Designing an antibody Fv against a Lactiplantibacillus immunity 63 family protein

The chemical problem at this site on the Lactiplantibacillus immunity 63 family protein was a mixed, mostly helical surface. Hydrophobic side chains lay among charged and polar ones, and burying a polar group costs energy unless something replaces its water. All structures and binding outcomes here were predicted by computer, and none was measured.

Target sequence: MYSERGTENTHNVTDNLFEITYWVISSITDTLAIAYMRAHISSNQTQRKVIFDQKLRLLSMVGENYKKAGEIEISEGLKTAPL

Starting Fv: VH: QVQLQESGPGLVKPSETLSLTCTVSGGSGVRGVIYWGWIRQPPGKGLEWIGSIFFLGSTDYNPSLKSRVTISVDTSKNQFSLKMNSMTAADTAVYYCARGIFDLFADGGGFGANFVAYWGQGTLVTVSS VL: QSALTQPPSVSGAPGQRVAISCTGSSAISEDVFNVHWYQQLPRTAPKLLIYGNTNRPSGVPDRFSGSQSGTSASLVITGLQPEDEADYFCQSFELKDFALVFGTGTKVTVL

Co-folded model of the target and the binder:
Amino acid sequence: MYSERGTENTHNVTDNLFEITYWVISSITDTLAIAYMRAHISSNQTQRKVIFDQKLRLLSMVGENYKKAGEIEISEGLKTAPL
Amino acid sequence: QVQLQESGPGLVKPSETLSLTCTVSGGSGVRGVIYWGWIRQPPGKGLEWIGSIFFLGSTDYNPSLKSRVTISVDTSKNQFSLKMNSMTAADTAVYYCARGIFDLFADGGGFGANFVAYWGQGTLVTVSS
Amino acid sequence: QSALTQPPSVSGAPGQRVAISCTGSSAISEDVFNVHWYQQLPRTAPKLLIYGNTNRPSGVPDRFSGSQSGTSASLVITGLQPEDEADYFCQSFELKDFALVFGTGTKVTVL
Repeated sequence: MYSERGTENTHNVTDNLFEITYWVISSITDTLAIAYMRAHISSNQTQRKVIFDQKLRLLSMVGENYKKAGEIEISEGLKTAPL
Repeated sequence: QVQLQESGPGLVKPSETLSLTCTVSGGSGVRGVIYWGWIRQPPGKGLEWIGSIFFLGSTDYNPSLKSRVTISVDTSKNQFSLKMNSMTAADTAVYYCARGIFDLFADGGGFGANFVAYWGQGTLVTVSS
Repeated sequence: QSALTQPPSVSGAPGQRVAISCTGSSAISEDVFNVHWYQQLPRTAPKLLIYGNTNRPSGVPDRFSGSQSGTSASLVITGLQPEDEADYFCQSFELKDFALVFGTGTKVTVL
């Protein structure tokens, strides 16, 4: 349903629409997850893990395909910035 | 390329309110959480963060300035603004608008990187009778 | 209320190496200490030089490098050039107020 690759050659109207929508929703859920982390973090927790867990929870409230896209985005980001 | 340009009066009388606007132009999508901020620098001195405004309108302010500062955004005009009440001579400074990025995937020891990616040109505000 | 302390000035001859320290207060956790650097040429706005302790944005020469250990970070300029004469600021943030915290600034003089 969604595109995970950033090459312009693989875009089409359907993939572009979901990708654009996901990007907007991802930005909103990042902001909300950071706010959640600021309110709920304890000294024994990794801040990024709290943010990512909450982001995935918020995305699942939008839909399962959004949660799966979020899992992919986080997994790819962690390849360059491990926990 | 993102460009930021401050506009507003260069001279403010003591006790009056400073009002500055930053116009944002250009740019493309970026990874991370984007926010907008104001930073000032008294002549010959260091940088002082005034405050920031995030997506959806939440704000954070320097505790020493919080009682007299308001930052707002007008997304329809690609602008954000600073109001600072009760200006004094100590507030004479160059005022910069800024685009900040909180990148959860930058190398930063598990917490991400929170930095100013783009600065405006700066505008000198003098507080004088 | 955390502060980032930098030496007020450093100097070197063209071609030499200079280092600028940036030291956080003991209240900053070593695991989350993340420092960014800005170059401010005379009468200009600051420009991002290094982010995330070590990363150079596109267009920044590789003679600029950053490092971090504990609550201390360092900017190193190798092969010092006359155009490197500027003020340099480190920056981190405080989670409590979500505040950008700038270092005290270092003037680099090229002799």

HC and LC mark the binder's heavy and light chains, and residues without a chain label belong to the target. Numbering is sequential along each chain. Each round began from the parent, the best design so far.

1. HC F111S and LC F98Y changed both CDR3 loops of the starting design, which had no reliable pose to read contacts from. The variant performed worse than the parent in the prediction and was dropped. It could not be placed confidently either, leaving no structural explanation.

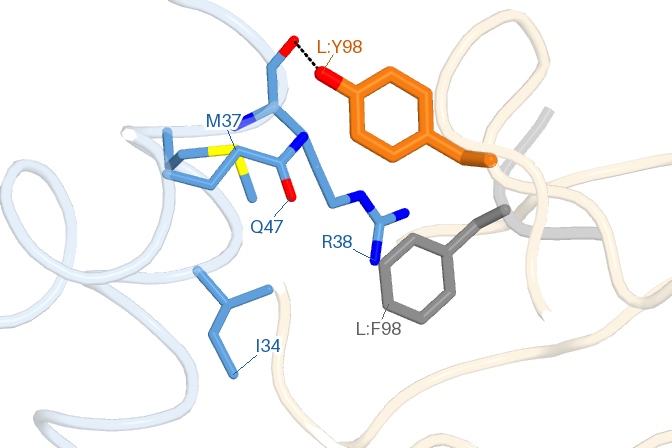
LC F98Y near target I34, M37, R38 and Q47, with the old side chain gray, the new one orange and target residues blue. Only one of the repeated predictions is pictured each time, with dashes for its possible hydrogen bonds; the text counts only contacts that most of the models share.

2. HC F54W/F105Y and LC F98W replaced three phenylalanines whose contacts were unknown. The variant was predicted to gain affinity and became the parent. A defined pose emerged, with HC Y105 in CDR-H3 against F52, I74 and G77, and LC W98 in CDR-L3 against I34, M37 and R38. HC W54 made no consistent contact. The two contacting rings plausibly anchored the Fv on the helices, though neither was tested alone.

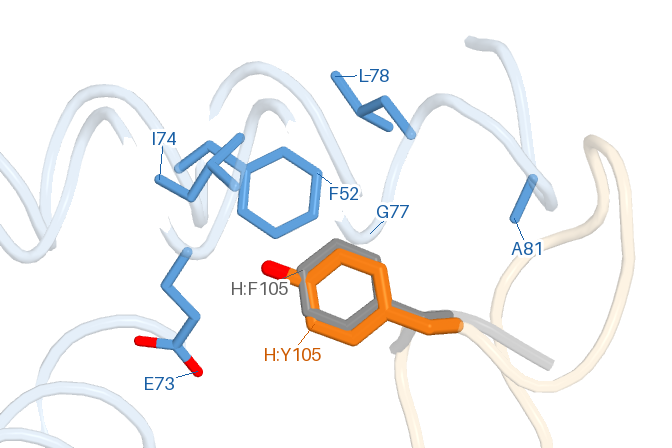
HC F105Y near target F52, E73, I74 and G77.

3. HC V33I/G108L and LC V32I enlarged three residues. HC V33 had rested on D30 and I34, HC G108 had grazed R48, A81 and P82, and LC V32 had no regular partner. Computed binding was weaker, and the parent stayed. The pose became uncertain, perhaps because one of the HC positions lacked room.

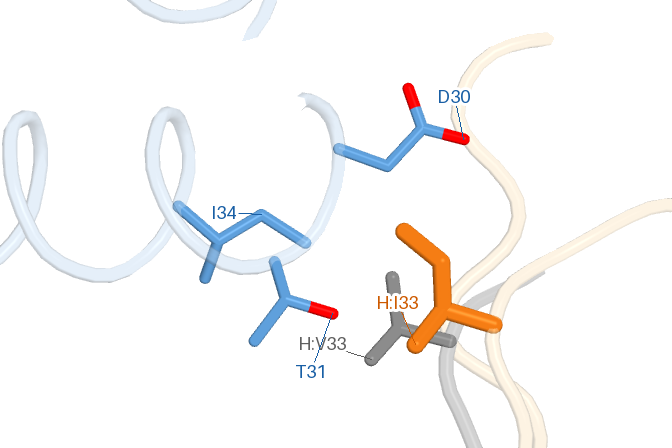
HC V33I near target D30, T31 and I34.

4. HC Y105E and LC D31N replaced the ring lying on F52, I74 and G77, and an aspartate with no stable contact. Predicted association was strongly disfavored relative to the parent. No dependable pose remained. A carboxylate would be costly to bury against phenylalanine and isoleucine, making HC Y105E the likelier cause.

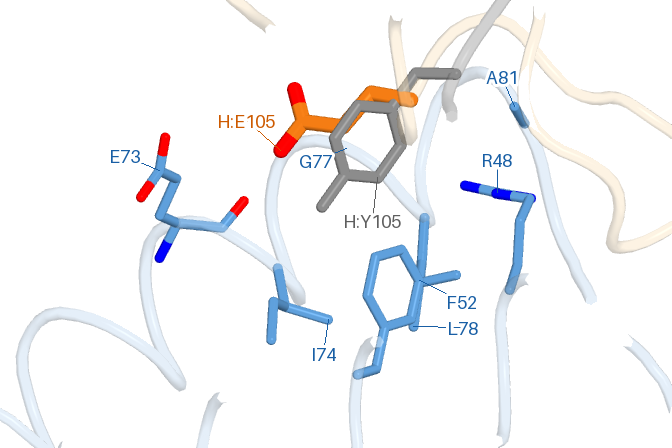
HC Y105E near target F52, E73, I74 and G77.

5. HC G110R and LC D31T changed a glycine that brushed R48 and the same unengaged aspartate. Modelled binding was essentially unchanged, so the parent stayed. HC R110 lay against N44 and formed a backbone hydrogen bond with R48, while LC T31 found no partner. The added contacts brought no evident benefit.

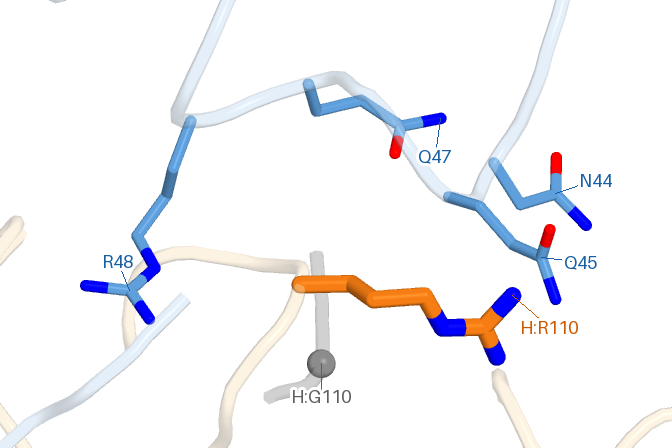
HC G110R near target N44, Q45, Q47 and R48.

6. HC F55P/D107S replaced a CDR-H2 ring resting on T31 and a CDR-H3 aspartate skimming R48 and A81. This variant performed far better in the prediction and became the parent. Both new residues kept the same partners, so those contacts did not explain the gain. Proline may have stiffened its loop, or serine may have been cheaper to desolvate.

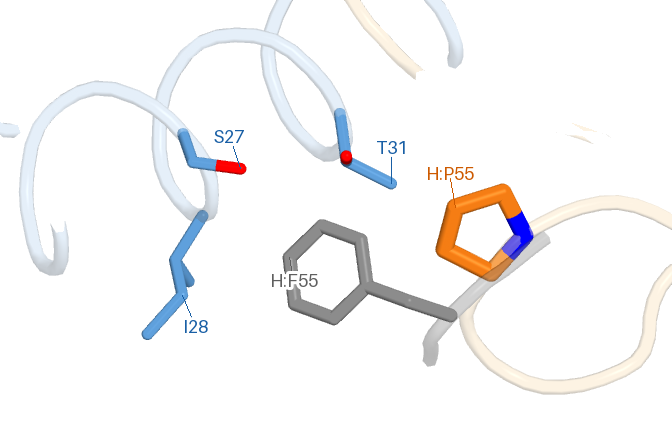
HC F55P near target S27, I28 and T31.

7. HC Y105L/G110N came with LC L95I. In the parent, HC Y105 covered F52, E73, I74 and G77, HC G110 bonded to the backbone of Q47 and R48, and LC L95 grazed Q47. The variant was expected to lose much affinity and was discarded. HC L105 missed I74, HC N110 lost the Q47 bond, and LC I95 still only grazed Q47. Either loss could have mattered.

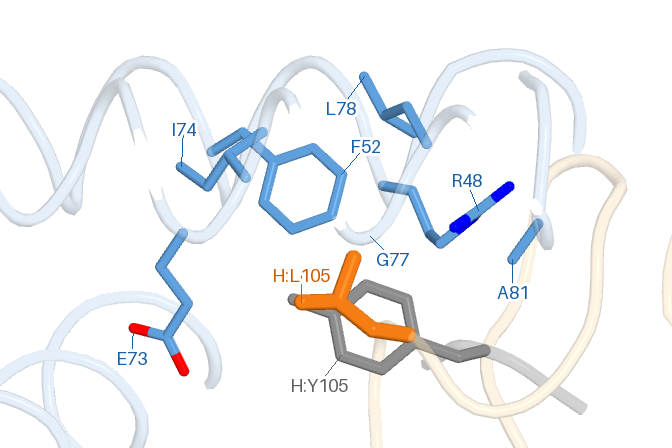
HC Y105L near target F52, E73, I74 and G77.

8. HC F102Y/L104Y/S107D reworked CDR-H3. HC F102 had touched I34, HC L104 had packed against I51 and F52 with its backbone bonded to R48, and HC S107 had skimmed R48 and A81. Computed binding was much weaker. HC Y102 gained a hydrogen bond to Q47, HC Y104 one to D30, and HC D107 a salt bridge with R48. However, the pose shifted, HC G109 lost its backbone bonds to R48 and P82, and LC W98 left I34. The new polar contacts apparently did not repay that disruption.

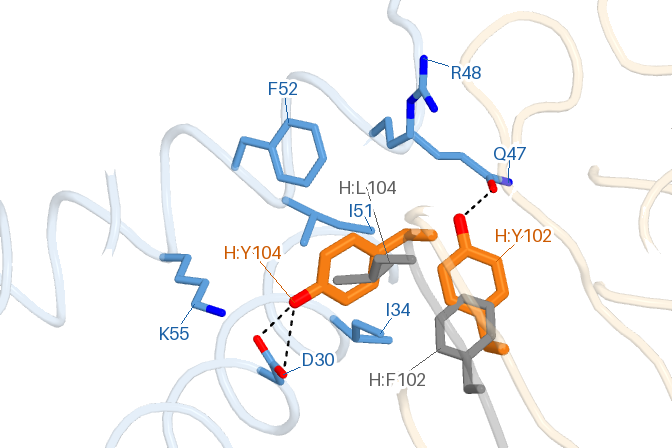
HC F102Y/L104Y near target D30, I34, Q47, I51 and F52.

9. HC Y105F/S107Y and LC L95Y removed the hydroxyl from the ring on F52, E73, I74 and G77, and enlarged residues bordering R48, A81 and Q47. Modelled association was heavily disfavored relative to the parent. HC F105 kept only F52 and G77, and both new tyrosines remained peripheral. Losing I74, as in round 7, was a plausible contributor.

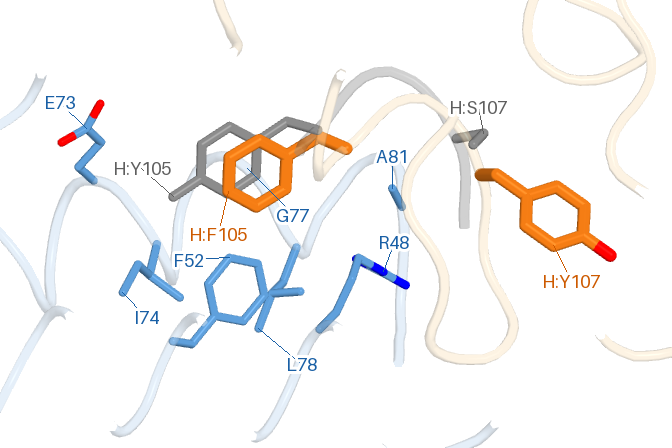
HC Y105F/S107Y near target R48, F52, I74, G77 and A81.

10. HC P55R/L56Y replaced two CDR-H2 residues seated on T31. Predicted binding was severely impaired. HC R55 hydrogen-bonded to S27, HC Y56 lay on I28 and T31, and HC V33 reached T31. The Fv moved, and HC G109 again lost its bonds to R48 and P82, suggesting that bulk in one loop could unseat another.

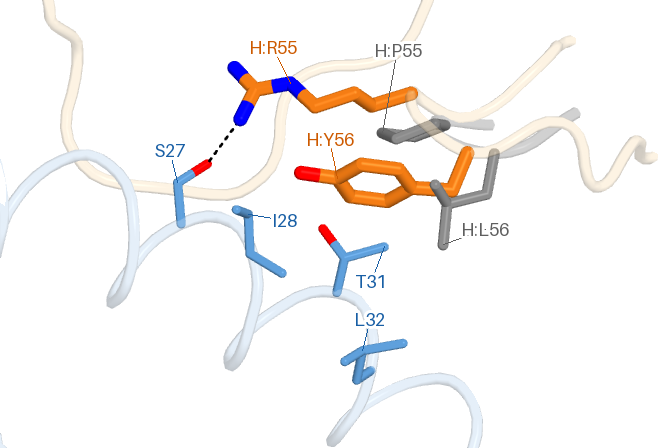
HC P55R/L56Y near target S27, I28, T31 and L32.

11. HC S107I/G108Y enlarged two residues in light contact with R48 and A81, the glycine also with P82. The variant performed far worse than the parent in the prediction. It had no trustworthy pose. As in round 3, a large residue at HC 108 may have crowded the target or distorted the loop.

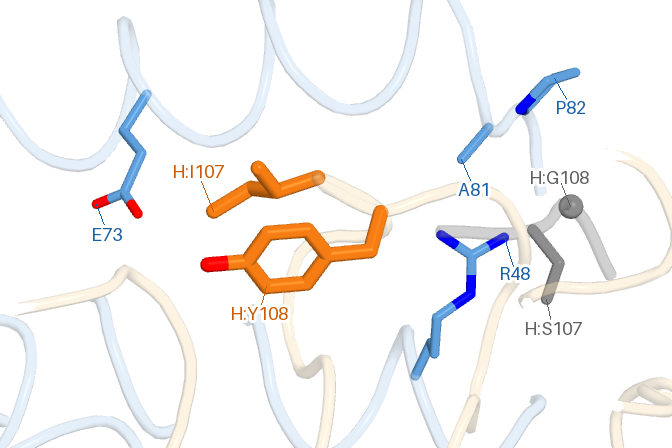
HC S107I/G108Y, laid onto the parent's pose, near target R48, E73, A81 and P82.

12. HC S58M/F111Y changed a CDR-H2 serine with no lasting contact and a CDR-H3 ring on Q47. The variant was predicted to gain affinity and became the parent. HC M58 reached A35 and R38, and HC Y111 stayed on Q47. HC F102 added I51 and the HC G112 backbone bonded to Q47, although LC W98 left I34. Methionine's flexible, nonpolar length probably suited alanine and the arginine stalk, but either substitution could have helped.

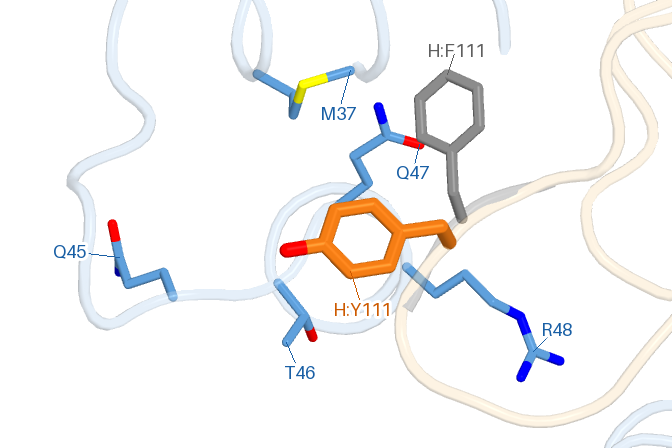
HC F111Y near target M37, T46, Q47 and R48.

13. HC V30T/G109S altered an unengaged CDR-H1 valine and the glycine bonded to R48 and P82. Computed binding was much weaker. HC T30 grazed W23, while HC S109 came away from the target. The shifted pose also separated HC M58 from R38 and HC F102 from I51, and broke the HC G110 bond to Q47. The loop may have needed glycine's backbone freedom.

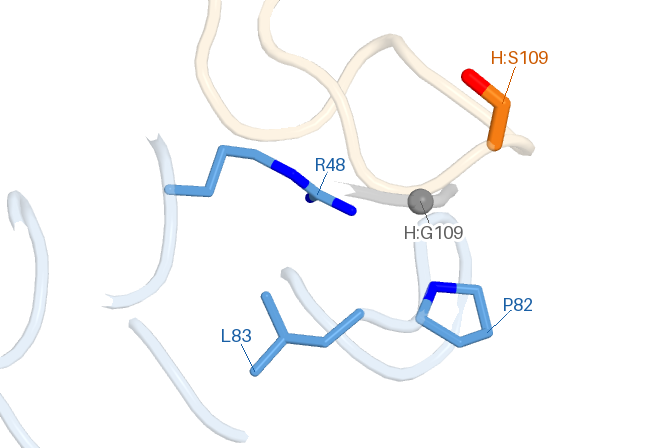
HC G109S near target R48, P82 and L83.

14. HC L56I/S107R replaced the leucine on T31 and the serine beside R48 and A81. Predicted association was disfavored relative to the parent. HC I56 kept T31, and HC R107 bonded to the T80 backbone. The Fv shifted and gained LC contacts with Q47 and I34, but HC F102 left I51 and HC G109 lost its bonds, which probably cost more.

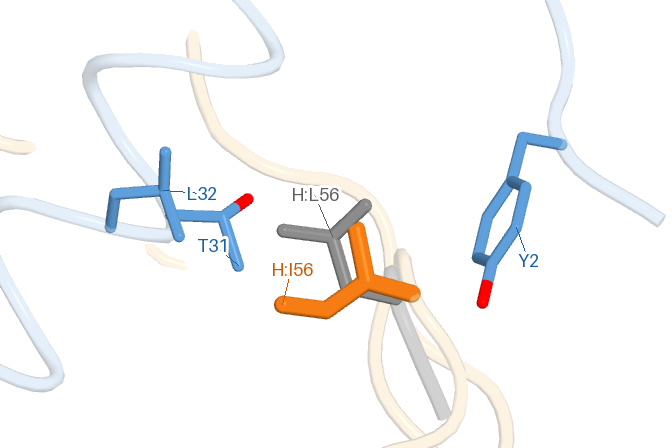
HC L56I, with the parent laid onto the new pose, near target Y2, T31 and L32.

15. HC V30T and LC L95N changed the same unengaged valine and the CDR-L3 leucine grazing Q47. Modelled binding improved, and both were carried forward. LC N95 hydrogen-bonded to Q47, whereas HC T30 had no consistent partner. Giving the glutamine a polar neighbor was the likelier source of the gain.

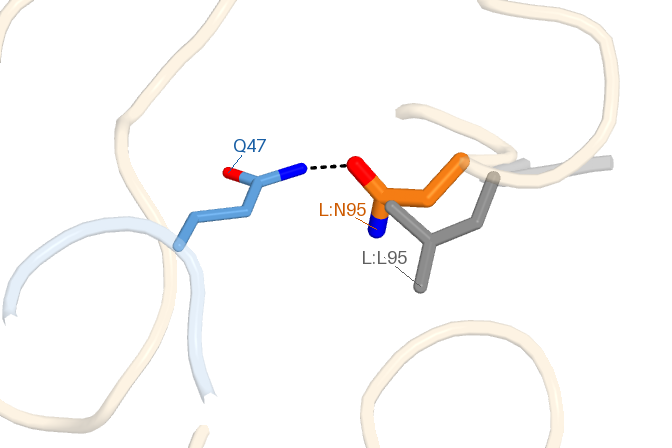
LC L95N near target Q47.

16. HC M58L/G109S replaced the methionine on A35 and R38 and the glycine bonded to R48 and P82. The variant performed worse than the parent in the prediction. HC L58 kept both partners, and HC F102 and HC L104 added packing around Q47. HC S109 held R48 but lost P82, again pointing toward a preference for glycine.

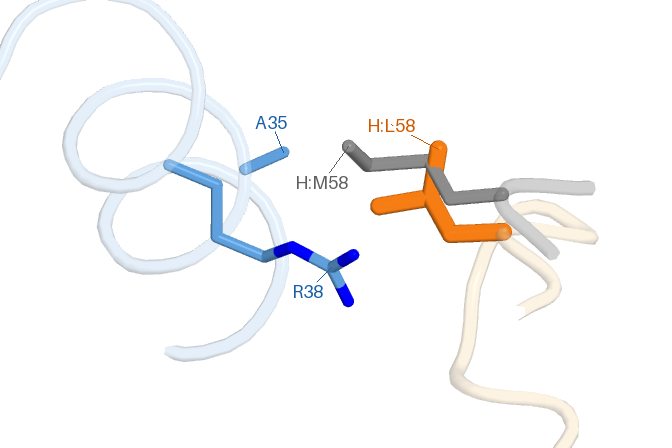
HC M58L near target A35 and R38.

17. HC G29I and LC V32G/K96S changed a CDR-H1 glycine brushing W23 and two residues without stable contacts. The variant was expected to keep roughly the same affinity, so the parent stayed. HC I29 still only brushed W23 and the LC positions remained unengaged, consistent with peripheral roles.

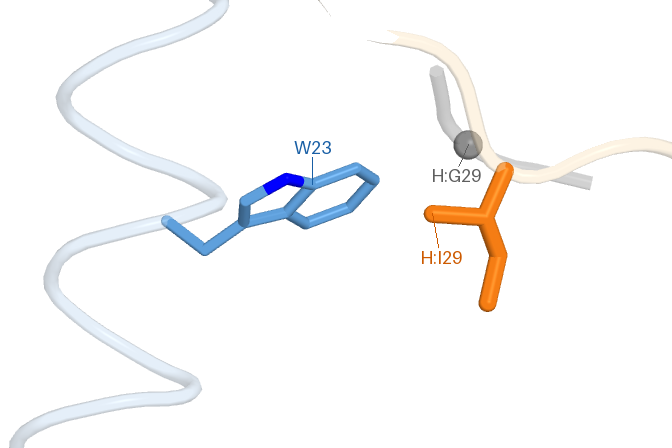
HC G29I near target W23.

The best design came from round 15 and carried HC V30T/F54W/F55P/S58M/F105Y/D107S/F111Y and LC L95N/F98W. It had a confidently modelled interface and was predicted to bind far better than the start.

Final Fv: VH: QVQLQESGPGLVKPSETLSLTCTVSGGSGTRGVIYWGWIRQPPGKGLEWIGSIWPLGMTDYNPSLKSRVTISVDTSKNQFSLKMNSMTAADTAVYYCARGIFDLYASGGGYGANFVAYWGQGTLVTVSS VL: QSALTQPPSVSGAPGQRVAISCTGSSAISEDVFNVHWYQQLPRTAPKLLIYGNTNRPSGVPDRFSGSQSGTSASLVITGLQPEDEADYFCQSFENKDWALVFGTGTKVTVL

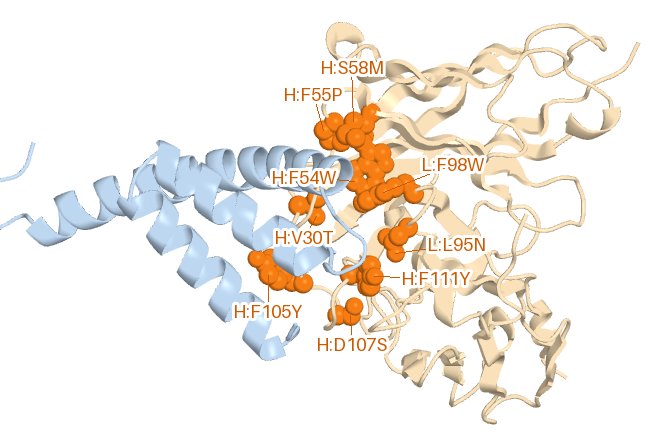
The final complex, with the target pale blue, the binder pale orange and side chains that differ from the start as orange spheres.

On the helices, the predictions favored aromatic and nonpolar side chains: HC Y105 on F52, I74 and G77, LC W98 on M37 and R38, and HC F102 and HC L104 across I34, I51 and F52. Around them, HC V33 covered D30 and I34, HC P55 and HC L56 sat on T31, and HC M58 reached A35 and R38. HC D60 supplied a salt bridge to R38.

Around Q47, R48 and P82, they favored backbone hydrogen bonds from HC G109, HC G110 and HC G112, with small residues at HC 107 and 108. Q47 also took an aromatic neighbor in HC Y111 and an amide partner in LC N95.

Because substitutions came in groups, individual preferences remained inferences. The predictions argued against replacing HC Y105 or HC G109, against bulk at HC 55, 107 or 108, and against new polar contacts that pulled the CDR-H3 backbone away from R48 and P82.